Designing a nanobody against a PIN family toxin

A phenylalanine in a short helix near the end of the target chain is the landmark of our site. Around it lie a second helix, the first residue of the chain and several positively charged side chains. The target is the PIN family toxin component of a toxin-antitoxin system from Pseudomonadota.

Here is the target sequence: MRIVVDTNVFVSAALKDKSLPSIALHLTTQRAVLLKSVATEKQLLEVIARPYLASLIAAATSDWFKQLMAKAELVSITEKIAACRDTTDDKFLELAVNGHADFILTGDADLLVLNPFRGIPIVAPATFVQGASR

And here is the starting nanobody: QVQLQESGGGLVQAGGSLRLSCAASGSTFSEASLGWYRQAPGKEREFVATITSDGYTAYADSVKGRFTISRDNAKNTVYLQMNSLKPEDTAVYYCAVFELGRGGGGFFYRYWGQGTQVTVSS

Here is the predicted structure of the unmutated complex.
């Protein structure tokens, strides 16, 4: 199982432990290979280092995210994707396609509206935790 | 593949306690993440609690502070200790295993037990 996780899921999980994003992140990272690109790793590390967020995020959580990134599989981006209304989100689609992801975890409506993208499911944390019992 | 069997349900007065058990057989239990869900008549199944293989636990807001999930990997069993029970906790309780599945979408699966009835009288 190979997964892409939107930076905003990490941030939401860090700001409120035991929330649906936090639960989804814990469930997925226990059993799946987390994918990263140079761009997605850089974005995550820069975002959690911002002074405002760094003051709100527990050190243990920041260390956990750094450990997840260290263990993540680095994917080279050879095919570019231009599909999102916000083009800065295209990096998650690029990562998923180039890395052969099994799904993308995101709460971002601009990504969710594209579900499924080239057969790759785009799943919200709430759907993963609460609504996956079909 | 995992087979799940819940037990420990029953009738209890409001304010009472029950301990549910879920015995798992088959696949590697110690690497699995498990959860409890419940379904009241005419309602959709809802999340109650989860425990990961490394011991992270989380709960639905409606049960926080009253319910405790735990696991015993030696016995391949997950437990739900339910204290301070309320009539609105009345439901069939299901044990679930998160199994990341294969298939066209790479979507996740949950394997479900048969359920155990919990009835809380006022």

Every structure and verdict here comes from computation, with no affinity ever measured. Residues are numbered sequentially along each chain, not by an antibody scheme. Edits are always to the binder, and each round is compared with the baseline, the best design so far.

We begin with Ser53→Glu + Phe107→Leu. Ser53, in CDR2, hydrogen-bonds to target Gln30, and Phe107, in CDR3, rests on target Val123. The pair is expected to make little difference, so the baseline stays. Glu53 forms a salt bridge with target Arg31 and Leu107 meets target Phe103 and Pro121, but contacts with the target's tail are lost. The gains and losses may cancel.

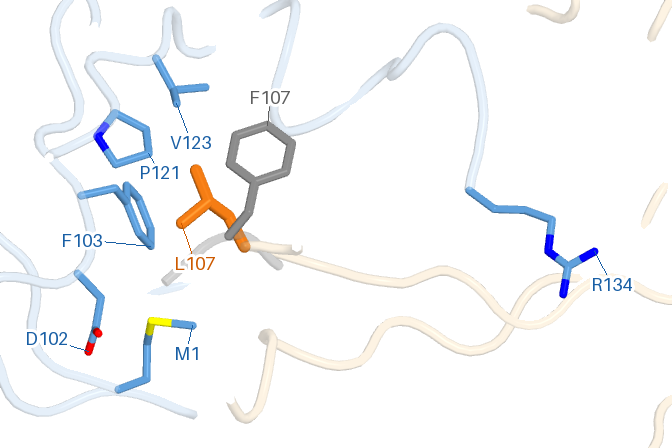
Phe107→Leu is shown with the old side chain gray, the new one orange and target residues, including Phe103, Pro121 and Val123, blue. Throughout, dashed lines are the polar contacts of just the one model drawn; the text follows the consensus of the predictions, so the two can differ.

Round two tries Thr50→Trp + Gly105→Phe. Thr50, in CDR2, grazes target Ile23 and Leu27, while Gly105, in CDR3, grazes target Asp102 and Pro121. This is expected to hurt badly, and we discard it. No reliable complex emerges. There may be too little room for a large ring, though we cannot say at which position.

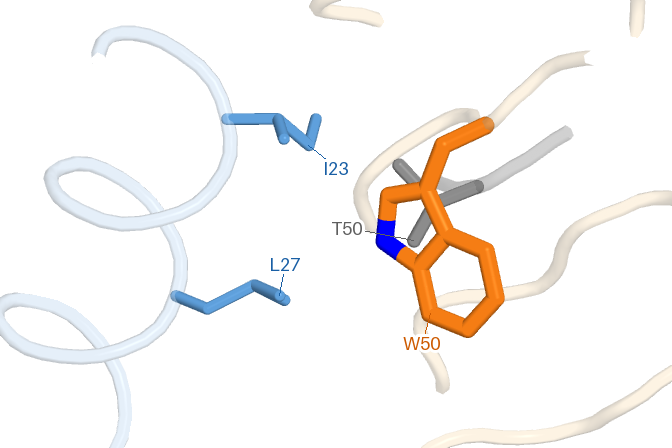
Thr50→Trp appears beside target Ile23 and Leu27.

Next comes Gly105→Tyr + Phe108→Tyr, pairing that same glycine with a CDR3 ring that lies against target Phe128 and Ala132. The predicted effect is neutral, and neither edit is kept. Tyr108 holds the same partners and Tyr105 only brushes target Pro121. Since position 105 tolerates a ring, the tryptophan becomes the likelier culprit in round two.

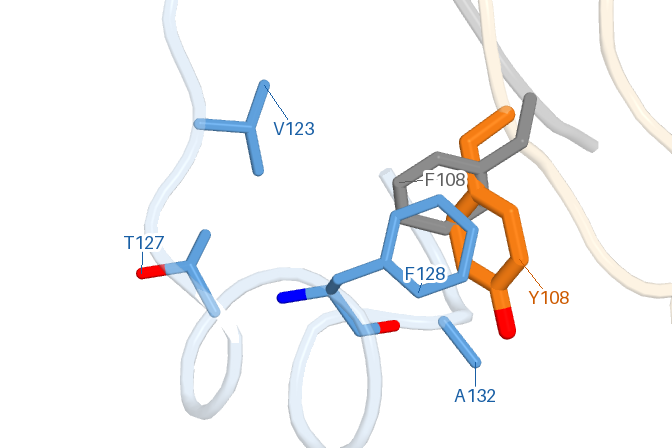
Phe108→Tyr is drawn with target Val123, Thr127, Phe128 and Ala132.

Round four is Phe107→Pro alone, replacing the ring on target Val123. It is expected to help, and it becomes the baseline. Pro107 settles against target Phe103, while binder Arg110 loses contact with target Ala132. Leucine also reaches Phe103 in round one without a net gain, so proline's advantage may lie in restricting the loop's backbone.

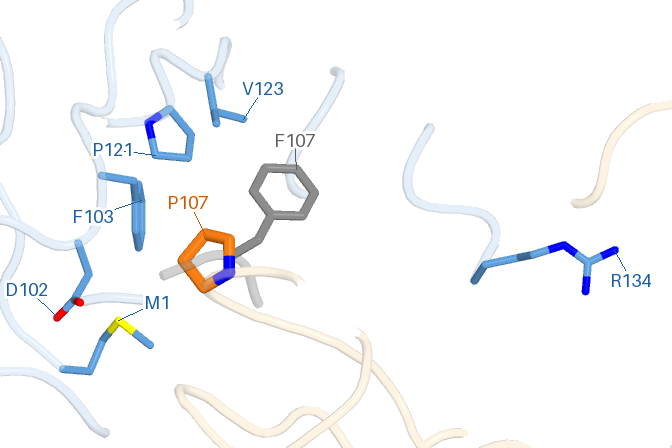
Phe107→Pro is shown near target Phe103, Pro121 and Val123.

Now consider Ala32→Val + Tyr56→Asn. The binder's Ala32, in CDR1, lightly touches target Arg31. Tyr56, in CDR2, lies against target Lys18, Ile23 and His26 and hydrogen-bonds to target Ser22. The pair is expected to hurt severely and is dropped. The binder has no dependable placement, plausibly because asparagine cannot cover the ring's surface, although the valine may contribute.

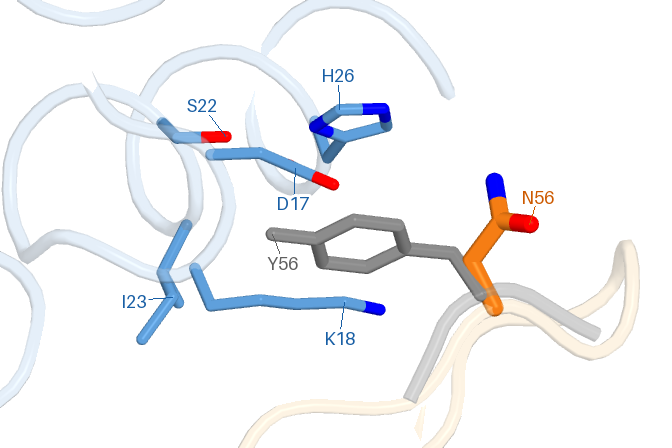
Tyr56→Asn is seen with target Lys18, Ser22, Ile23 and His26.

Round six brings Thr57→Asp + Leu100→Phe. Thr57, in CDR2, hydrogen-bonds through its backbone to target Lys18, and Leu100, in CDR3, contacts target Met1, Arg31 and Ala32. Together the edits are expected to help, and both join the baseline. Asp57 keeps the backbone bond and adds a salt bridge to Lys18. Phe100 spans target Met1, Thr28, Arg31 and our landmark, Phe128. Charge pairing, broader packing or both could explain the gain.

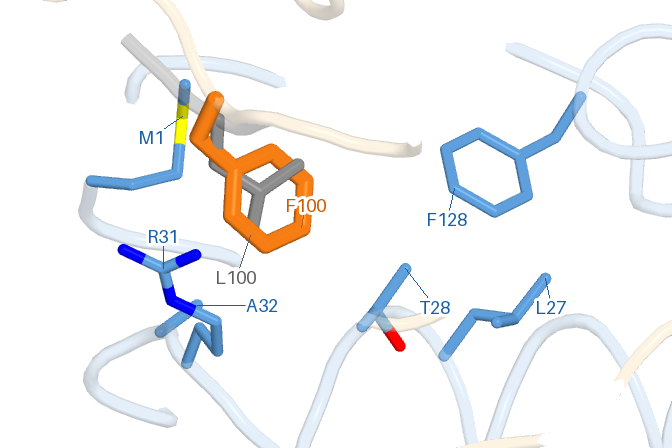
Leu100→Phe sits among target Met1, Thr28, Arg31, Ala32 and Phe128.

Then we have Glu31→Asp + Glu99→Asp, shortening two acidic side chains. Glu31, in CDR1, just reaches target Arg31, and Glu99, in CDR3, has no lasting target contact. The shortening is expected to help, so we carry both forward. Asp31 now rests against Arg31, while Asp99 still has no steady partner. Elsewhere, binder Phe100 gains a backbone-to-backbone hydrogen bond with target Met1, and binder Pro107 gains target Val123 and Phe128. CDR3 may be seated better, but neither edit can claim that alone.

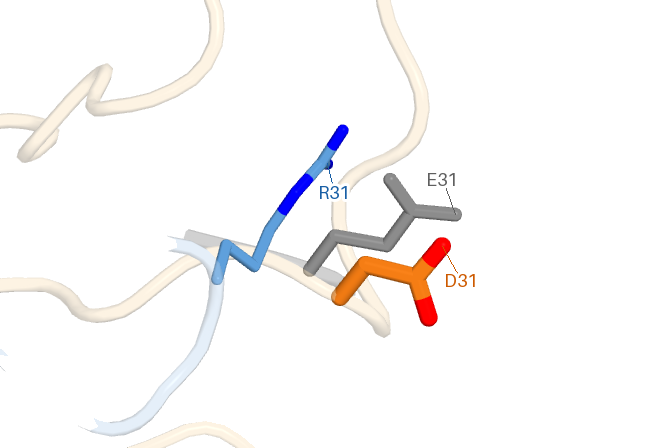
Glu31→Asp is shown next to target Arg31.

Round eight makes one edit, Ala58→Ile, where a CDR2 methyl group meets target Ile23. It is expected to hurt a great deal, and alanine stays. No convincing complex is predicted, which suggests that the space is too tight for a larger, branched side chain.

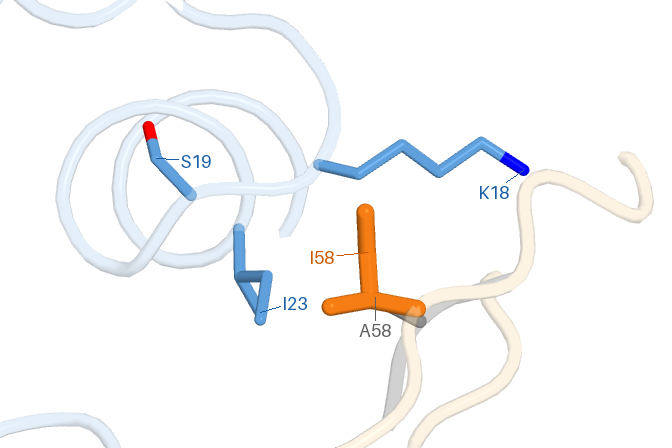
Ala58→Ile appears with target Lys18, Ser19 and Ile23.

What about Phe98→Tyr, at the CDR3 ring that leans on target Leu27? No real change is expected, and we keep phenylalanine. Tyr98 retains Leu27, although binder Asp31 loses its packing against target Arg31. The hydroxyl seems to be tolerated without adding anything.

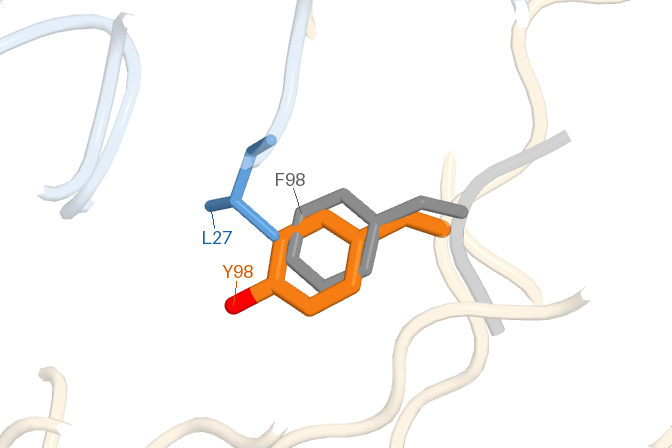
Phe98→Tyr is drawn against target Leu27.

Round ten tests Thr28→Asn + Gly101→Ser, in CDR1 and CDR3, where neither old residue steadily touches the target. The prediction is about level, so the baseline holds. The new residues also lack steady contacts. Binder Tyr109 picks up target Met1 and Phe103 as binder Pro107 gives up target Phe103, Pro121 and Val123, perhaps an even exchange.

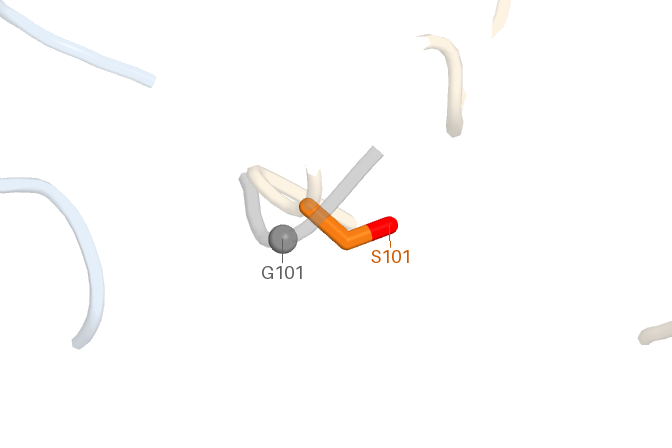
Gly101→Ser is shown with no target residue close enough to draw.

We turn to Tyr56→Val + Phe100→Thr. Tyr56 has its earlier partners and now also hydrogen-bonds to the backbone of target Lys18. Phe100 covers target Met1, Ala32 and Phe128 and makes its backbone bond to Met1. These edits are expected to hurt heavily and are set aside. The binding arrangement becomes uncertain, probably because small branched side chains cannot replace one or both rings.

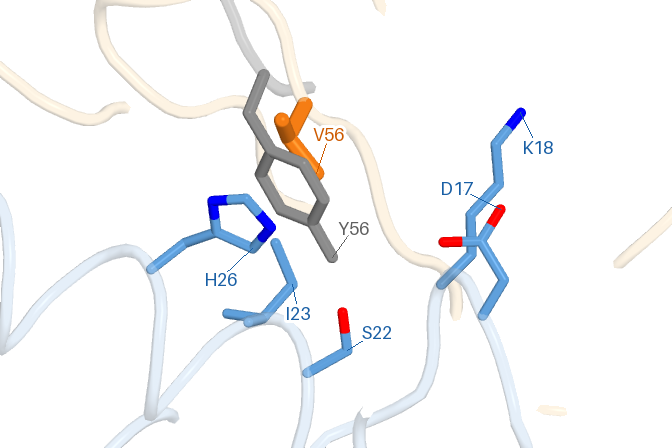
Tyr56→Val appears among target Lys18, Ser22, Ile23 and His26.

In round twelve we try Phe108→Ile + Arg110→Ser, both in CDR3. Phe108 now touches target Val123, Thr127, Gly131 and Ala132, and Arg110 hydrogen-bonds to the backbone of target Phe128. Expected to hurt sharply, the pair goes no further. There is no trustworthy complex to inspect, but the shorter side chains may loosen the modelled hold on the end of the target chain.

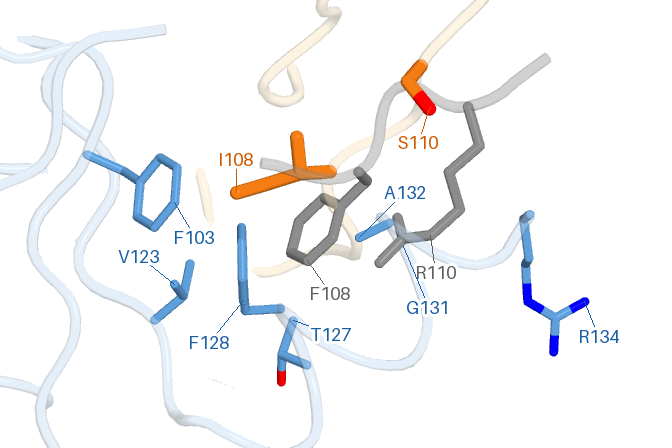
Phe108→Ile + Arg110→Ser is shown with target Val123, Thr127, Phe128, Gly131 and Ala132.

Next is Asp54→Gln + Phe100→Glu. Asp54, in CDR2, by now only skims target Gln30, while Phe100 lies on target Met1, Ala32 and Phe128. The combination is expected to hurt greatly, and the baseline stands. The binder finds no reliable position. Putting a charge on that nonpolar patch is a likely cause, though the glutamine is not tested separately.

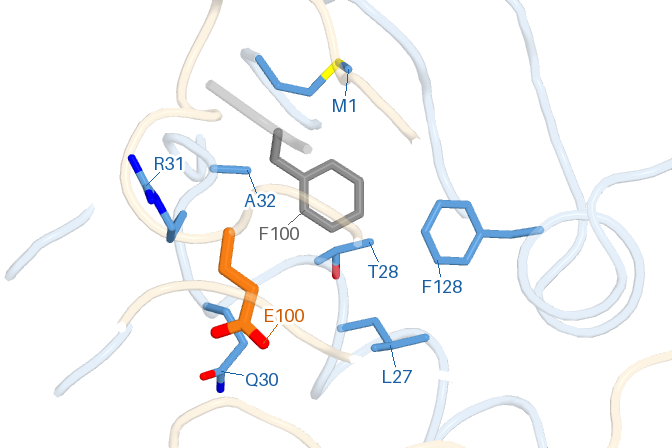
Phe100→Glu is seen near target Met1, Arg31, Ala32 and Phe128.

Round fourteen combines Phe98→Tyr + Gly103→Asp. Phe98 touches target Leu27, and the binder's Gly103, in CDR3, has no steady target partner. This is expected neither to help nor to hurt, and it is not kept. Tyr98 stays on Leu27 and Asp103 finds no lasting contact, which may explain the indifference. Binder Asp54 regains a hydrogen bond to target Gln30 without evident benefit.

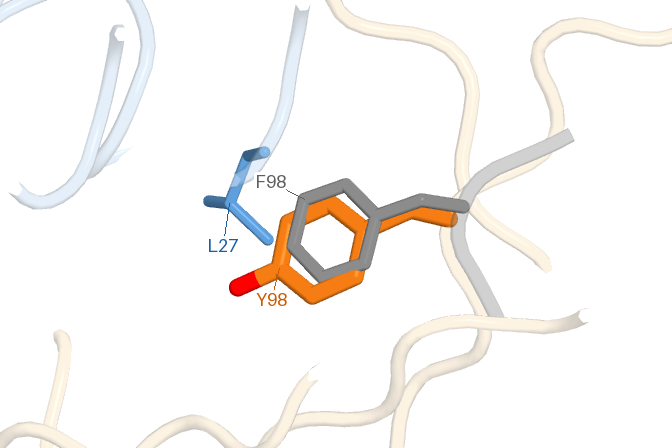
Phe98→Tyr appears beside target Leu27.

Another pairing is Phe98→Tyr + Gly101→Ser, changing the ring on target Leu27 and a glycine with no steady contact. The expected result is essentially unchanged, as is the baseline. Tyr98 keeps its partner and Ser101 merely brushes target Met1, apparently too little to matter.

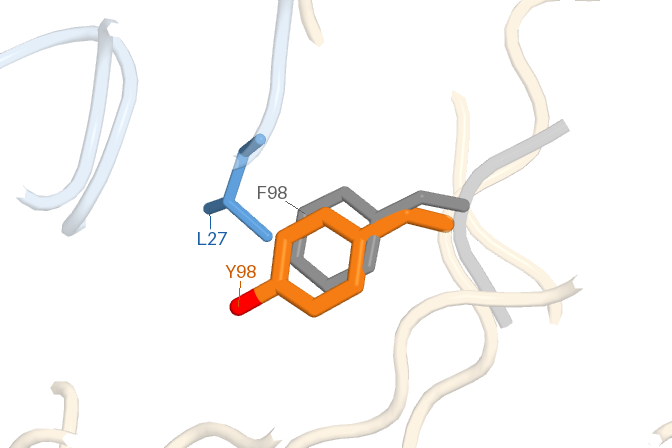
Target Leu27 is shown alongside Phe98→Tyr.

Round sixteen is Asp54→Arg + Arg110→Tyr. Asp54 grazes target Gln30, and Arg110 bonds to the backbone of target Phe128. The edits are expected to hurt badly, so both are dropped. No dependable complex forms. Arg54 might be repelled by target Arg31, or tyrosine might miss the backbone bond, and this pair cannot separate the two ideas.

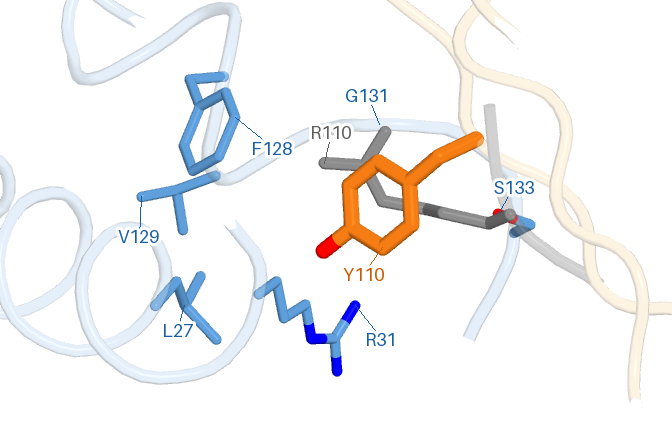
Arg110→Tyr is drawn with target Phe128, Val129, Gly131 and Ser133.

Now take Ser53→Thr + Tyr56→Phe. Ser53 hydrogen-bonds to target Gln30. Tyr56 bonds to target Ser22 and the Lys18 backbone, with its ring on target Lys18, Ile23 and His26. This is expected to hurt, and we keep the baseline. Thr53 preserves its bond and Phe56 preserves the packing, but the tyrosine's hydrogen bonds vanish, along with some CDR3 contacts. The missing hydroxyl is the likelier cause, though threonine may share the blame.

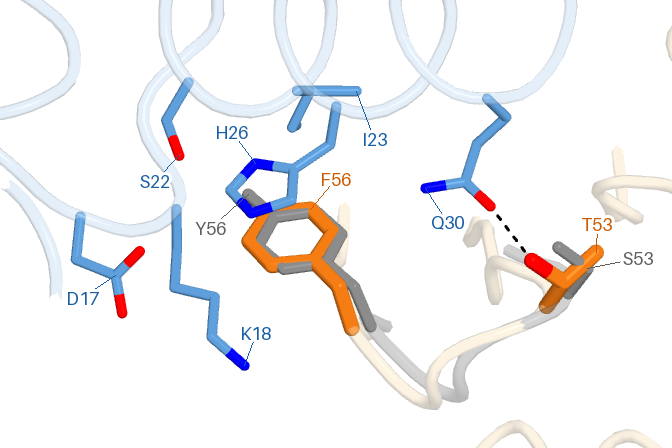
Ser53→Thr + Tyr56→Phe appears with target Lys18, Ser22, Ile23, His26 and Gln30.

Round eighteen tries Asp31→Thr + Pro107→Phe. Asp31 rests on target Arg31, and Pro107 contacts target Phe103, Pro121, Val123 and Phe128. The pair is expected to hurt and is not adopted. Thr31 scarcely reaches Arg31, Phe107 misses Phe128, and binder Phe100 loses its backbone bond to target Met1. That fits the idea that proline shapes the loop, but the lost negative charge may matter too.

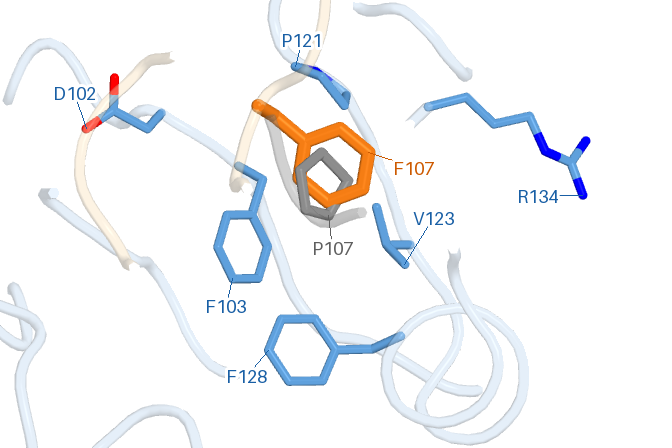
Pro107→Phe is shown with target Phe103, Pro121, Val123 and Phe128.

The best design overall is therefore the one from round seven. It carries Glu31→Asp + Thr57→Asp + Glu99→Asp + Leu100→Phe + Phe107→Pro, which together are expected to help greatly relative to the start, and its interface is predicted with confidence.

Here is its sequence: QVQLQESGGGLVQAGGSLRLSCAASGSTFSDASLGWYRQAPGKEREFVATITSDGYDAYADSVKGRFTISRDNAKNTVYLQMNSLKPEDTAVYYCAVFDFGRGGGGPFYRYWGQGTQVTVSS

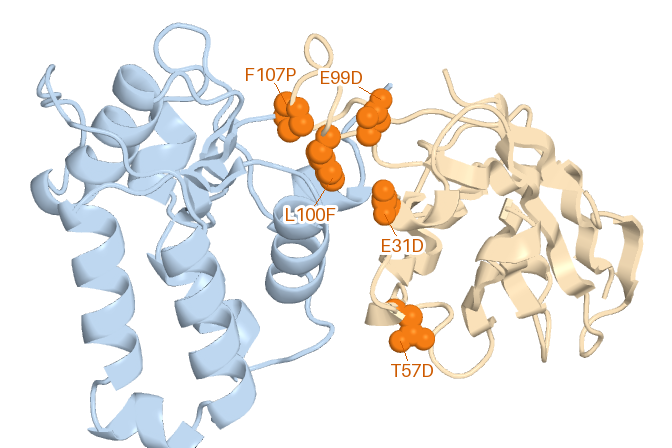
The whole final complex has the target in pale blue and the binder in pale orange, with side chains that differ from the start as orange spheres.

So what does this target want? In the binder's CDR3, the predictions favor proline at 107, the only gain traced to a single edit, and aromatic rings at 100 and 108, over the nonpolar surface around target Met1, Val123 and Phe128. Either phenylalanine or tyrosine serves at 108, and likewise at 98 against target Leu27. Binder Arg110 and framework Tyr37 supply hydrogen bonds to the target backbone at Phe128 and Val129, while framework Phe47 covers target Ile23 and Val129.

In CDR2, the predictions favor tyrosine at 56, with both ring and hydroxyl, a small alanine at 58, and aspartate at 57 facing target Lys18. They also favor aspartates at binder 31 and 99, tested as a pair, with the first facing target Arg31. They argue against bulk at 58 and probably at 50. With the caution that paired edits demand, they also argue against shrinking the rings at 56, 100 or 108, placing an acid at 100, or replacing Arg110.